Side-chain chemistry of a minibinder against a Saezia sanguinis adhesin-like protein

How can a small protein cover a greasy patch of β-strands while also satisfying the polar groups scattered around it? That was the problem posed by this site on the surface-adhesin protein E-like domain-containing protein from Saezia sanguinis, where aromatic and aliphatic side chains lay among acids, bases and exposed backbone. Every structure and binding outcome below was computed, and none was measured.

Target sequence: MKKLALSMGLAALVLSACSTTGQPQGPDWQAYHNEGGFDFYVDKNSVKPVEGQTNWRSAMIAVQGGSITYEGQAAGSLAINITVDCAQQSGRSDRYAFYEAPLAQGKLLGEQAGYNEFKKAEIPADVAMLNVICK

Starting binder, 70 residues: MKKKKYKGVKYISLFRGIILVLPKGKAIFFPPNKEKYKKPPVKVLLESNGKVYEVDLYPEQIEELDKLLK

Predicted starting complex, target first:
Amino acid sequence: MKKLALSMGLAALVLSACSTTGQPQGPDWQAYHNEGGFDFYVDKNSVKPVEGQTNWRSAMIAVQGGSITYEGQAAGSLAINITVDCAQQSGRSDRYAFYEAPLAQGKLLGEQAGYNEFKKAEIPADVAMLNVICK
Amino acid sequence: MKKKKYKGVKYISLFRGIILVLPKGKAIFFPPNKEKYKKPPVKVLLESNGKVYEVDLYPEQIEELDKLLK
């Protein structure tokens, strides 16, 4: 009995830590747009409703393929935390993060705050982003 | 007064973030942080592949862009 109880306890802790709550391990990048030599990806596992906001979703985007520079350093990708209002068809970039490698991998080179004011999606890249997040 | 126009500079938006793709293929990322700049932005015209966009750039960003296009 003592050994069985210990074994079951450890298994339960491992299952709880292994994202049994529907949080998958790692990003699931989907390409959704290409423009100007840049490829745009959404992390499908990051797309989620915003608590207390009926029509809002948040997501992580990665941009790569073209030349990206952060403070004189070449970056492999730009990661962006996005919030969209699917009813108003508007969005904002909450955080910009520059990574050494593609798909927000490798060393974080630096980050900066986004802009809290929503903007209507009118430019092709913004429209594509809304479409993929608000599906 | 006539707005400054940049030919061959492609505009890509990220909801107020600005990616500009220059003729040589280099990209500049300009964040939309109003609080970083003391002077108001000015409107410039960006033209690429027959499309023209009116974009707000701060004087400091215009100086950087001009250096990169030199």

The binder met the target mainly with three strands and their adjoining loops. Each mutant was compared with the parent sequence, meaning the best design up to that point.

Mutant 1. Versus the parent sequence, L14F was predicted to be the weaker binder. Leu14, on the binder's first strand, had rested against target Phe40 and Ile80 while its backbone hydrogen-bonded to Ser93 and Tyr96. With phenylalanine there, the complex could not be modelled reliably. The ring kept the hydrophobic character but may have been the wrong size or shape for the space.

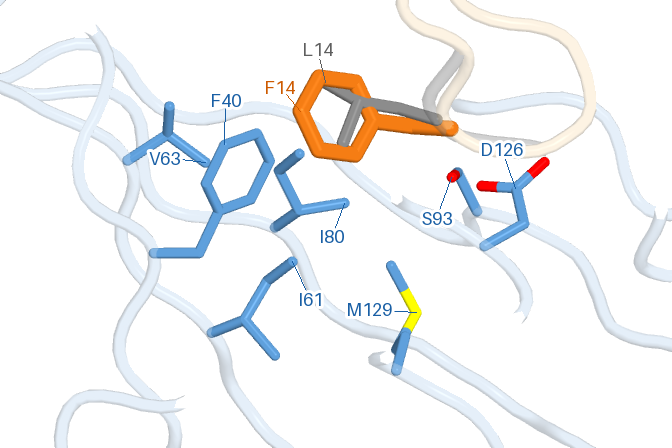
L14F near target Phe40, Ile80 and Ser93, with the old side chain gray, the new one orange and target residues blue. Here and below, any dashes link polar atoms that lie close in one sampled model; the text goes by what most predictions agree on, which may be fewer bonds.

Mutant 2. Given I19M, the binder was expected to roughly equal the parent sequence in affinity. Ile19, on the second strand, had touched target Phe38. The longer, more flexible methionine also reached Phe40 and Val63, and binder Phe15 picked up Ile82. The extra nonpolar contact brought no clear advantage, so Ile19 stayed.

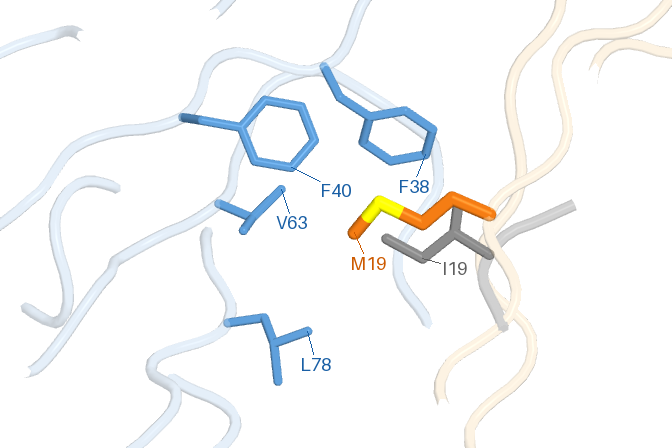
I19M with target Phe38, Phe40 and Val63.

Mutant 3. Grafting L14K onto the parent sequence loosened its predicted grip. No dependable binding mode emerged to replace the one with leucine against target Phe40 and Ile80. Those neighbours could offer nothing to a charged amine, so lysine probably suited the spot poorly, as the bulkier phenylalanine had for a different reason.

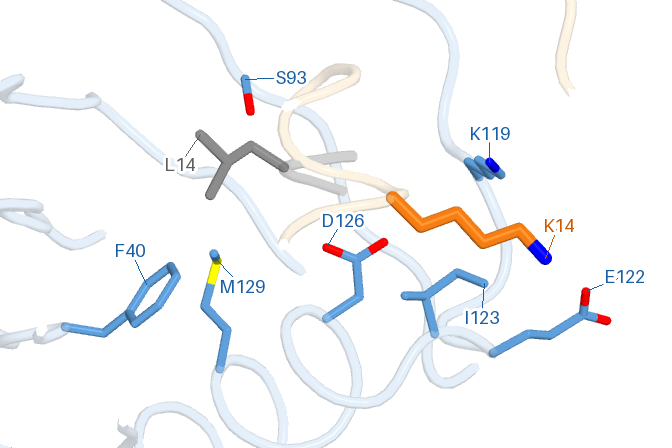
L14K, laid onto the earlier design's pose, with target Phe40, Ser93 and Asp126.

Mutant 4. With F15K, computed affinity worsened sharply. Phe15, in the loop after the first strand, had nestled among target Gly91, Arg92, Ala121, Asp126, Met129 and Leu130, with its backbone hydrogen-bonded to Asp126. The mutant's placement was too uncertain to interpret. Despite the nearby aspartate, this pocket seemed to need a broad nonpolar ring more than a positive charge.

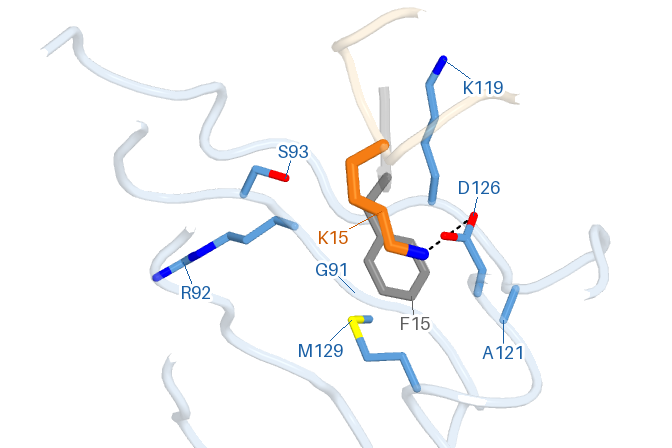
F15K with target Gly91, Arg92, Ala121, Asp126 and Met129.

Mutant 5. Within the binder's third strand, F29Y decreased the predicted affinity. Phe29 had sat against target Leu78, Tyr96 and Phe98, and the tyrosine version gave no trustworthy complex. Only a hydroxyl had been added, which suggested that this hydrophobic cluster lacked either room or a hydrogen-bonding partner for it.

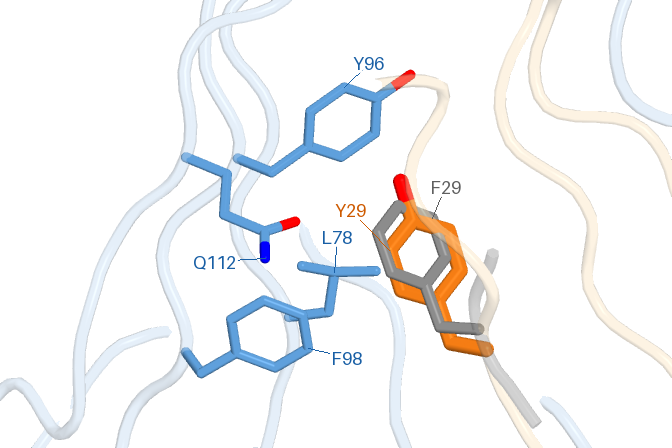
F29Y with target Leu78, Tyr96 and Phe98.

Mutant 6. Y53M was likely detrimental to binding, relative to the parent sequence. Tyr53, on the binder's fifth strand, had leaned on target Ile123, whereas methionine made no consistent contact with the target. A rigid, flat ring may have covered that isoleucine better than a mobile chain could.

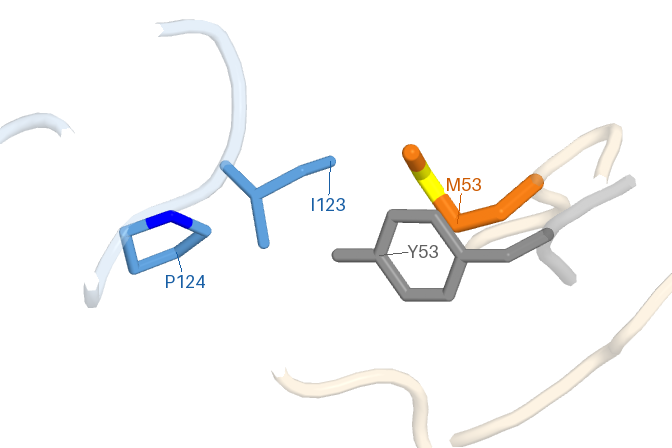
Y53M with target Ile123 and Pro124.

Mutant 7. Versus the parent sequence, Y53S was probably the weaker binder. This time the model settled on no credible arrangement at all. Serine kept a hydroxyl but lacked the ring that had reached target Ile123, so both mutations at this position pointed to aromatic bulk as the useful feature.

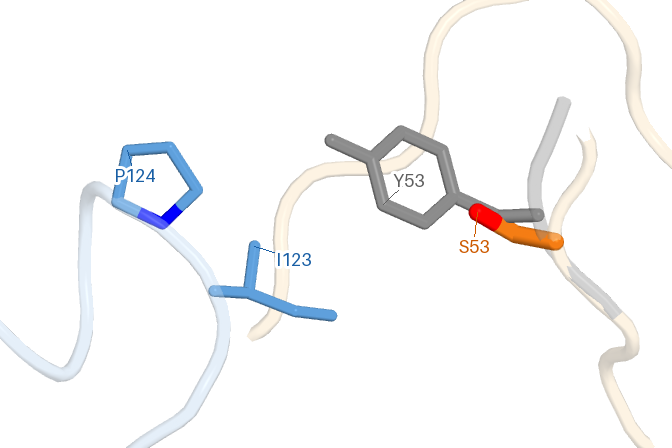
Y53S with target Ile123 and Pro124.

Mutant 8. Given P31N, the binder was expected to surpass the parent sequence by a wide margin. Pro31, in the loop after the third strand, had simply touched target Gln112. Asparagine hydrogen-bonded to Gln112 and to the backbone of Ala113, and also lay against Tyr96. Its amide could satisfy polar groups that proline's ring could not, a plausible source of the gain.

The rest of the interface adjusted too. Binder Ile12 gained target Gly36, and Phe15 gave up Arg92 for Ile82 and Val84, while the backbones of Leu14 and Gly17 lost their hydrogen bonds to Tyr96. This mutant became the parent sequence.

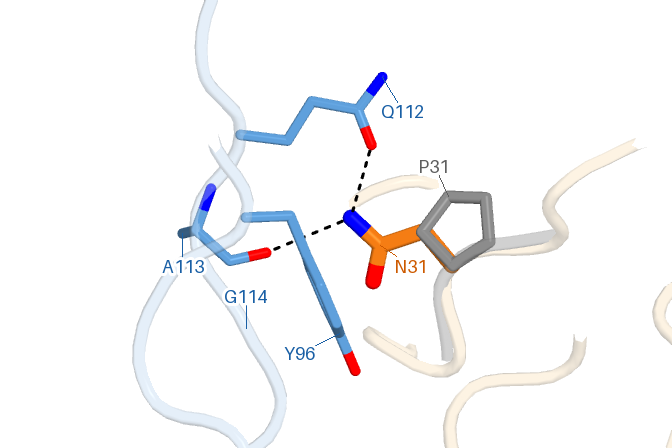
P31N with target Tyr96, Gln112, Ala113 and Gly114.

Mutant 9. Grafting G17F onto the new parent sequence greatly loosened its modelled grip. Gly17, at the start of the second strand, had only grazed target Tyr96, while phenylalanine pressed against both Tyr96 and Leu78. Although other contacts formed as well, binder Ile12 lost Gly36 and Phe38, and Arg16 lost its hydrogen bond to the Glu117 backbone. The ring may have wedged the partners out of alignment, or the turn may have needed glycine's backbone freedom.

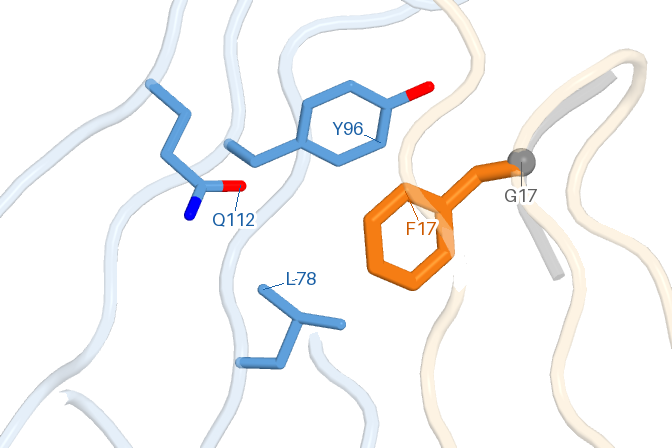
G17F with target Leu78, Tyr96 and Gln112.

Mutant 10. With S13N, predicted affinity fell steeply. Ser13, on the first strand, had touched target Ile123 and hydrogen-bonded to Asp126. Asparagine kept the former contact but lost the bond. Binder Phe15 also slipped from Val84 and Lys119, and a new salt bridge from Arg16 to Glu117 did not rescue the mutant. The short hydroxyl apparently met the aspartate in a geometry that the longer amide could not reproduce.

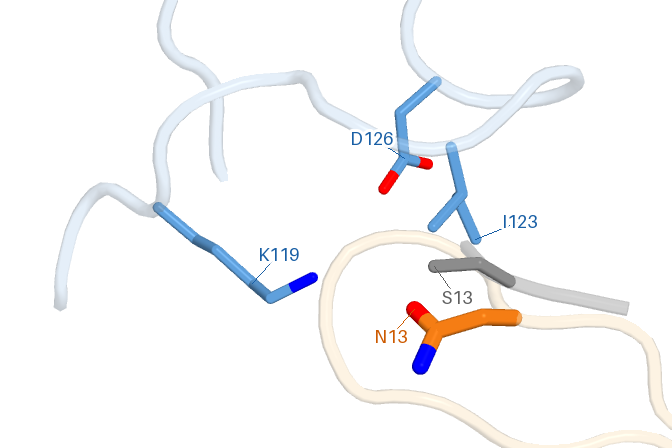
S13N with target Lys119, Ile123 and Asp126.

Mutant 11. Within the first strand, Y11F greatly decreased the computed affinity. Both rings lay against target Ile123. Elsewhere, binder Phe15 lost Val84, Lys10 gained Gly36, and Ala27 gained contact with Ile68 and a backbone hydrogen bond with Thr69. These shifts did not explain why removing a hydroxyl was so costly.

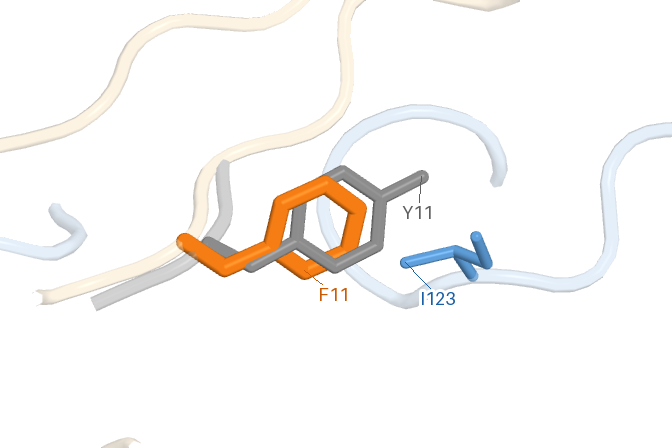
Y11F with target Ile123.

Mutant 12. A27L was likely very detrimental to binding. Ala27, on the third strand, had touched target Phe38 and paired backbone to backbone with Ser67, and leucine did the same. However, binder Ile12 and Ile19 both lost Phe38, and Ile12 lost Gly36 as well. The larger side chain seemed to crowd its neighbours off an aromatic ring that they had shared.

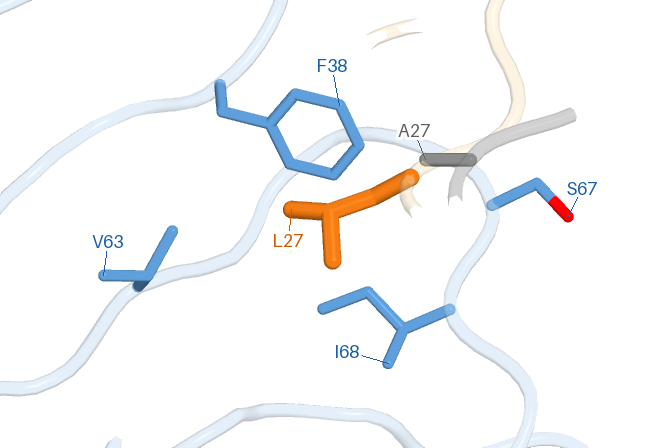
A27L with target Phe38, Val63, Ser67 and Ile68.

Mutant 13. Versus the parent sequence, L14Q was predicted to be a far weaker binder. Leucine's contacts with target Phe40 and Ile80 vanished, along with its backbone hydrogen bond to Ser93. Glutamine instead lay by Lys119 and Ile123, with its backbone bonded to Asp126, and binder Ser13 lost Ile123. The strand appeared to have shifted rather than bury an amide. Together with the phenylalanine and lysine results, this argued for a nonpolar side chain of leucine's size.

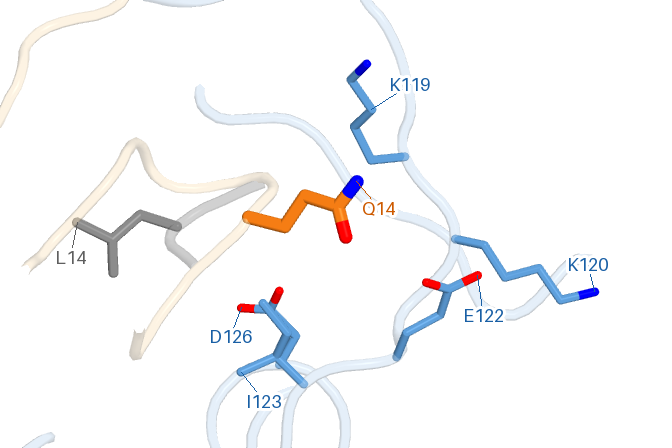
L14Q, with the old binder laid onto the new pose, near target Lys119, Ile123 and Asp126.

Mutant 14. Given K36R, the binder was expected to bind better than the parent sequence. Lys36, in a binder loop, had scarcely reached target Gln112, whereas arginine settled against it. Nearby, binder Asn33 gained contact with Tyr115. The charge was unchanged, so the benefit probably came from the reach and flat surface of the guanidinium group. This mutant, carrying both P31N and K36R, became the parent sequence.

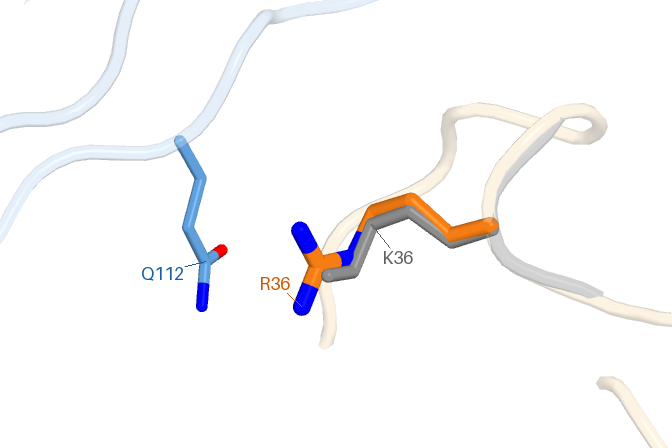
K36R with target Gln112.

Mutant 15. Grafting I12N onto that parent sequence severely weakened its predicted grip. Ile12, on the first strand, had spanned target Glu35, Gly36, Phe38 and Phe40. Asparagine merely brushed Glu35, Phe40 and Ala125, and binder Ser13 again lost Ile123. A polar amide was presumably a poor substitute for branched hydrocarbon over those aromatic rings.

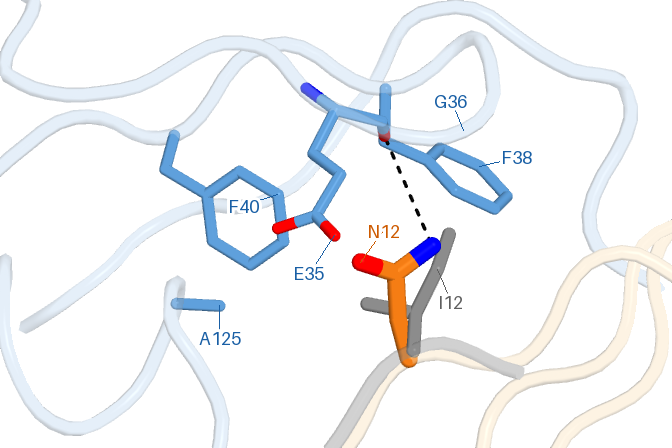
I12N with target Glu35, Gly36, Phe38, Phe40 and Ala125.

Mutant 16. With F29L, modelled affinity worsened greatly. Leucine retained target Leu78 and Phe98 but no longer reached Tyr96. Farther away, binder Ile12 lost Gly36 and Phe38, and Phe15 moved from Val84 toward Arg92 and Leu130. Since tyrosine had also fared worse here, the cluster seemed to favor a full aromatic ring with no polar tip.

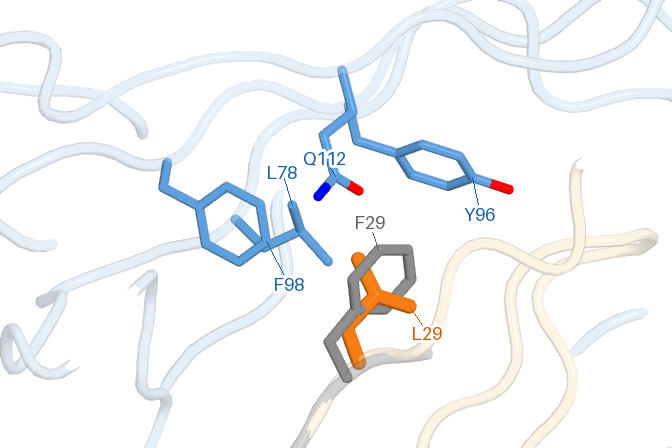
F29L with target Leu78, Tyr96, Phe98 and Gln112.

Mutant 17. Within the binder's loop, N31I sharply decreased the expected affinity. Isoleucine touched target Tyr96, Phe98 and Gln112, but could not make asparagine's hydrogen bonds to Gln112 and the Ala113 backbone. Binder Ala27 lost its pairing with Ser67, and Ile12 lost Gly36 and Phe38, although new hydrogen bonds formed to Lys119 and Tyr96. With proline and isoleucine both inferior to asparagine, hydrogen bonding looked like the key property here.

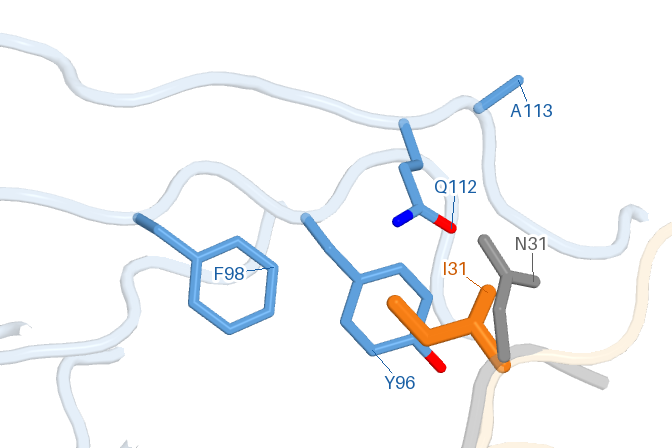
N31I with target Tyr96, Phe98, Gln112 and Ala113.

The best design overall was mutant 14, the starting binder with P31N and K36R. It was predicted to bind far better than the start, and its interface was modelled with confidence.

Final sequence: MKKKKYKGVKYISLFRGIILVLPKGKAIFFNPNKERYKKPPVKVLLESNGKVYEVDLYPEQIEELDKLLK

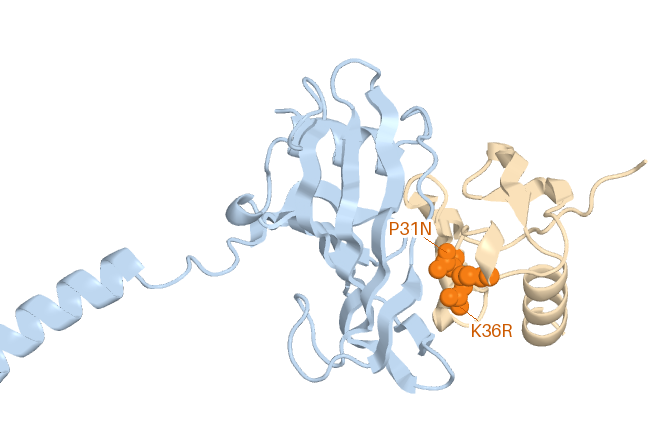
The whole final complex, with the target pale blue, the binder pale orange and the side chains that differ from the start as orange spheres.

For the hydrophobic part of this target, the predictions favored closely fitted nonpolar side chains on the binder: Ile12 over target Phe38 and Phe40, Leu14 against Phe40 and Ile80, Phe15 in the pocket around Ile82, Val84 and Met129, and Phe29 against Leu78, Tyr96 and Phe98. Binder position 19 accepted isoleucine or methionine, while Gly17 and Ala27 were better left small. Beside target Ile123, tyrosine was preferred at binder positions 11 and 53, although the role of the Tyr11 hydroxyl remained unclear.

Around that core, the predictions favored specific polar partners: binder Ser13 for target Asp126, Asn31 for Gln112 and the Ala113 backbone, and Arg36 alongside Gln112. They disfavored putting polar or charged groups into the nonpolar positions, enlarging Leu14, Gly17 or Ala27, shrinking Phe29, and giving up the hydrogen bonds of Ser13 or Asn31, even when new contacts appeared in exchange.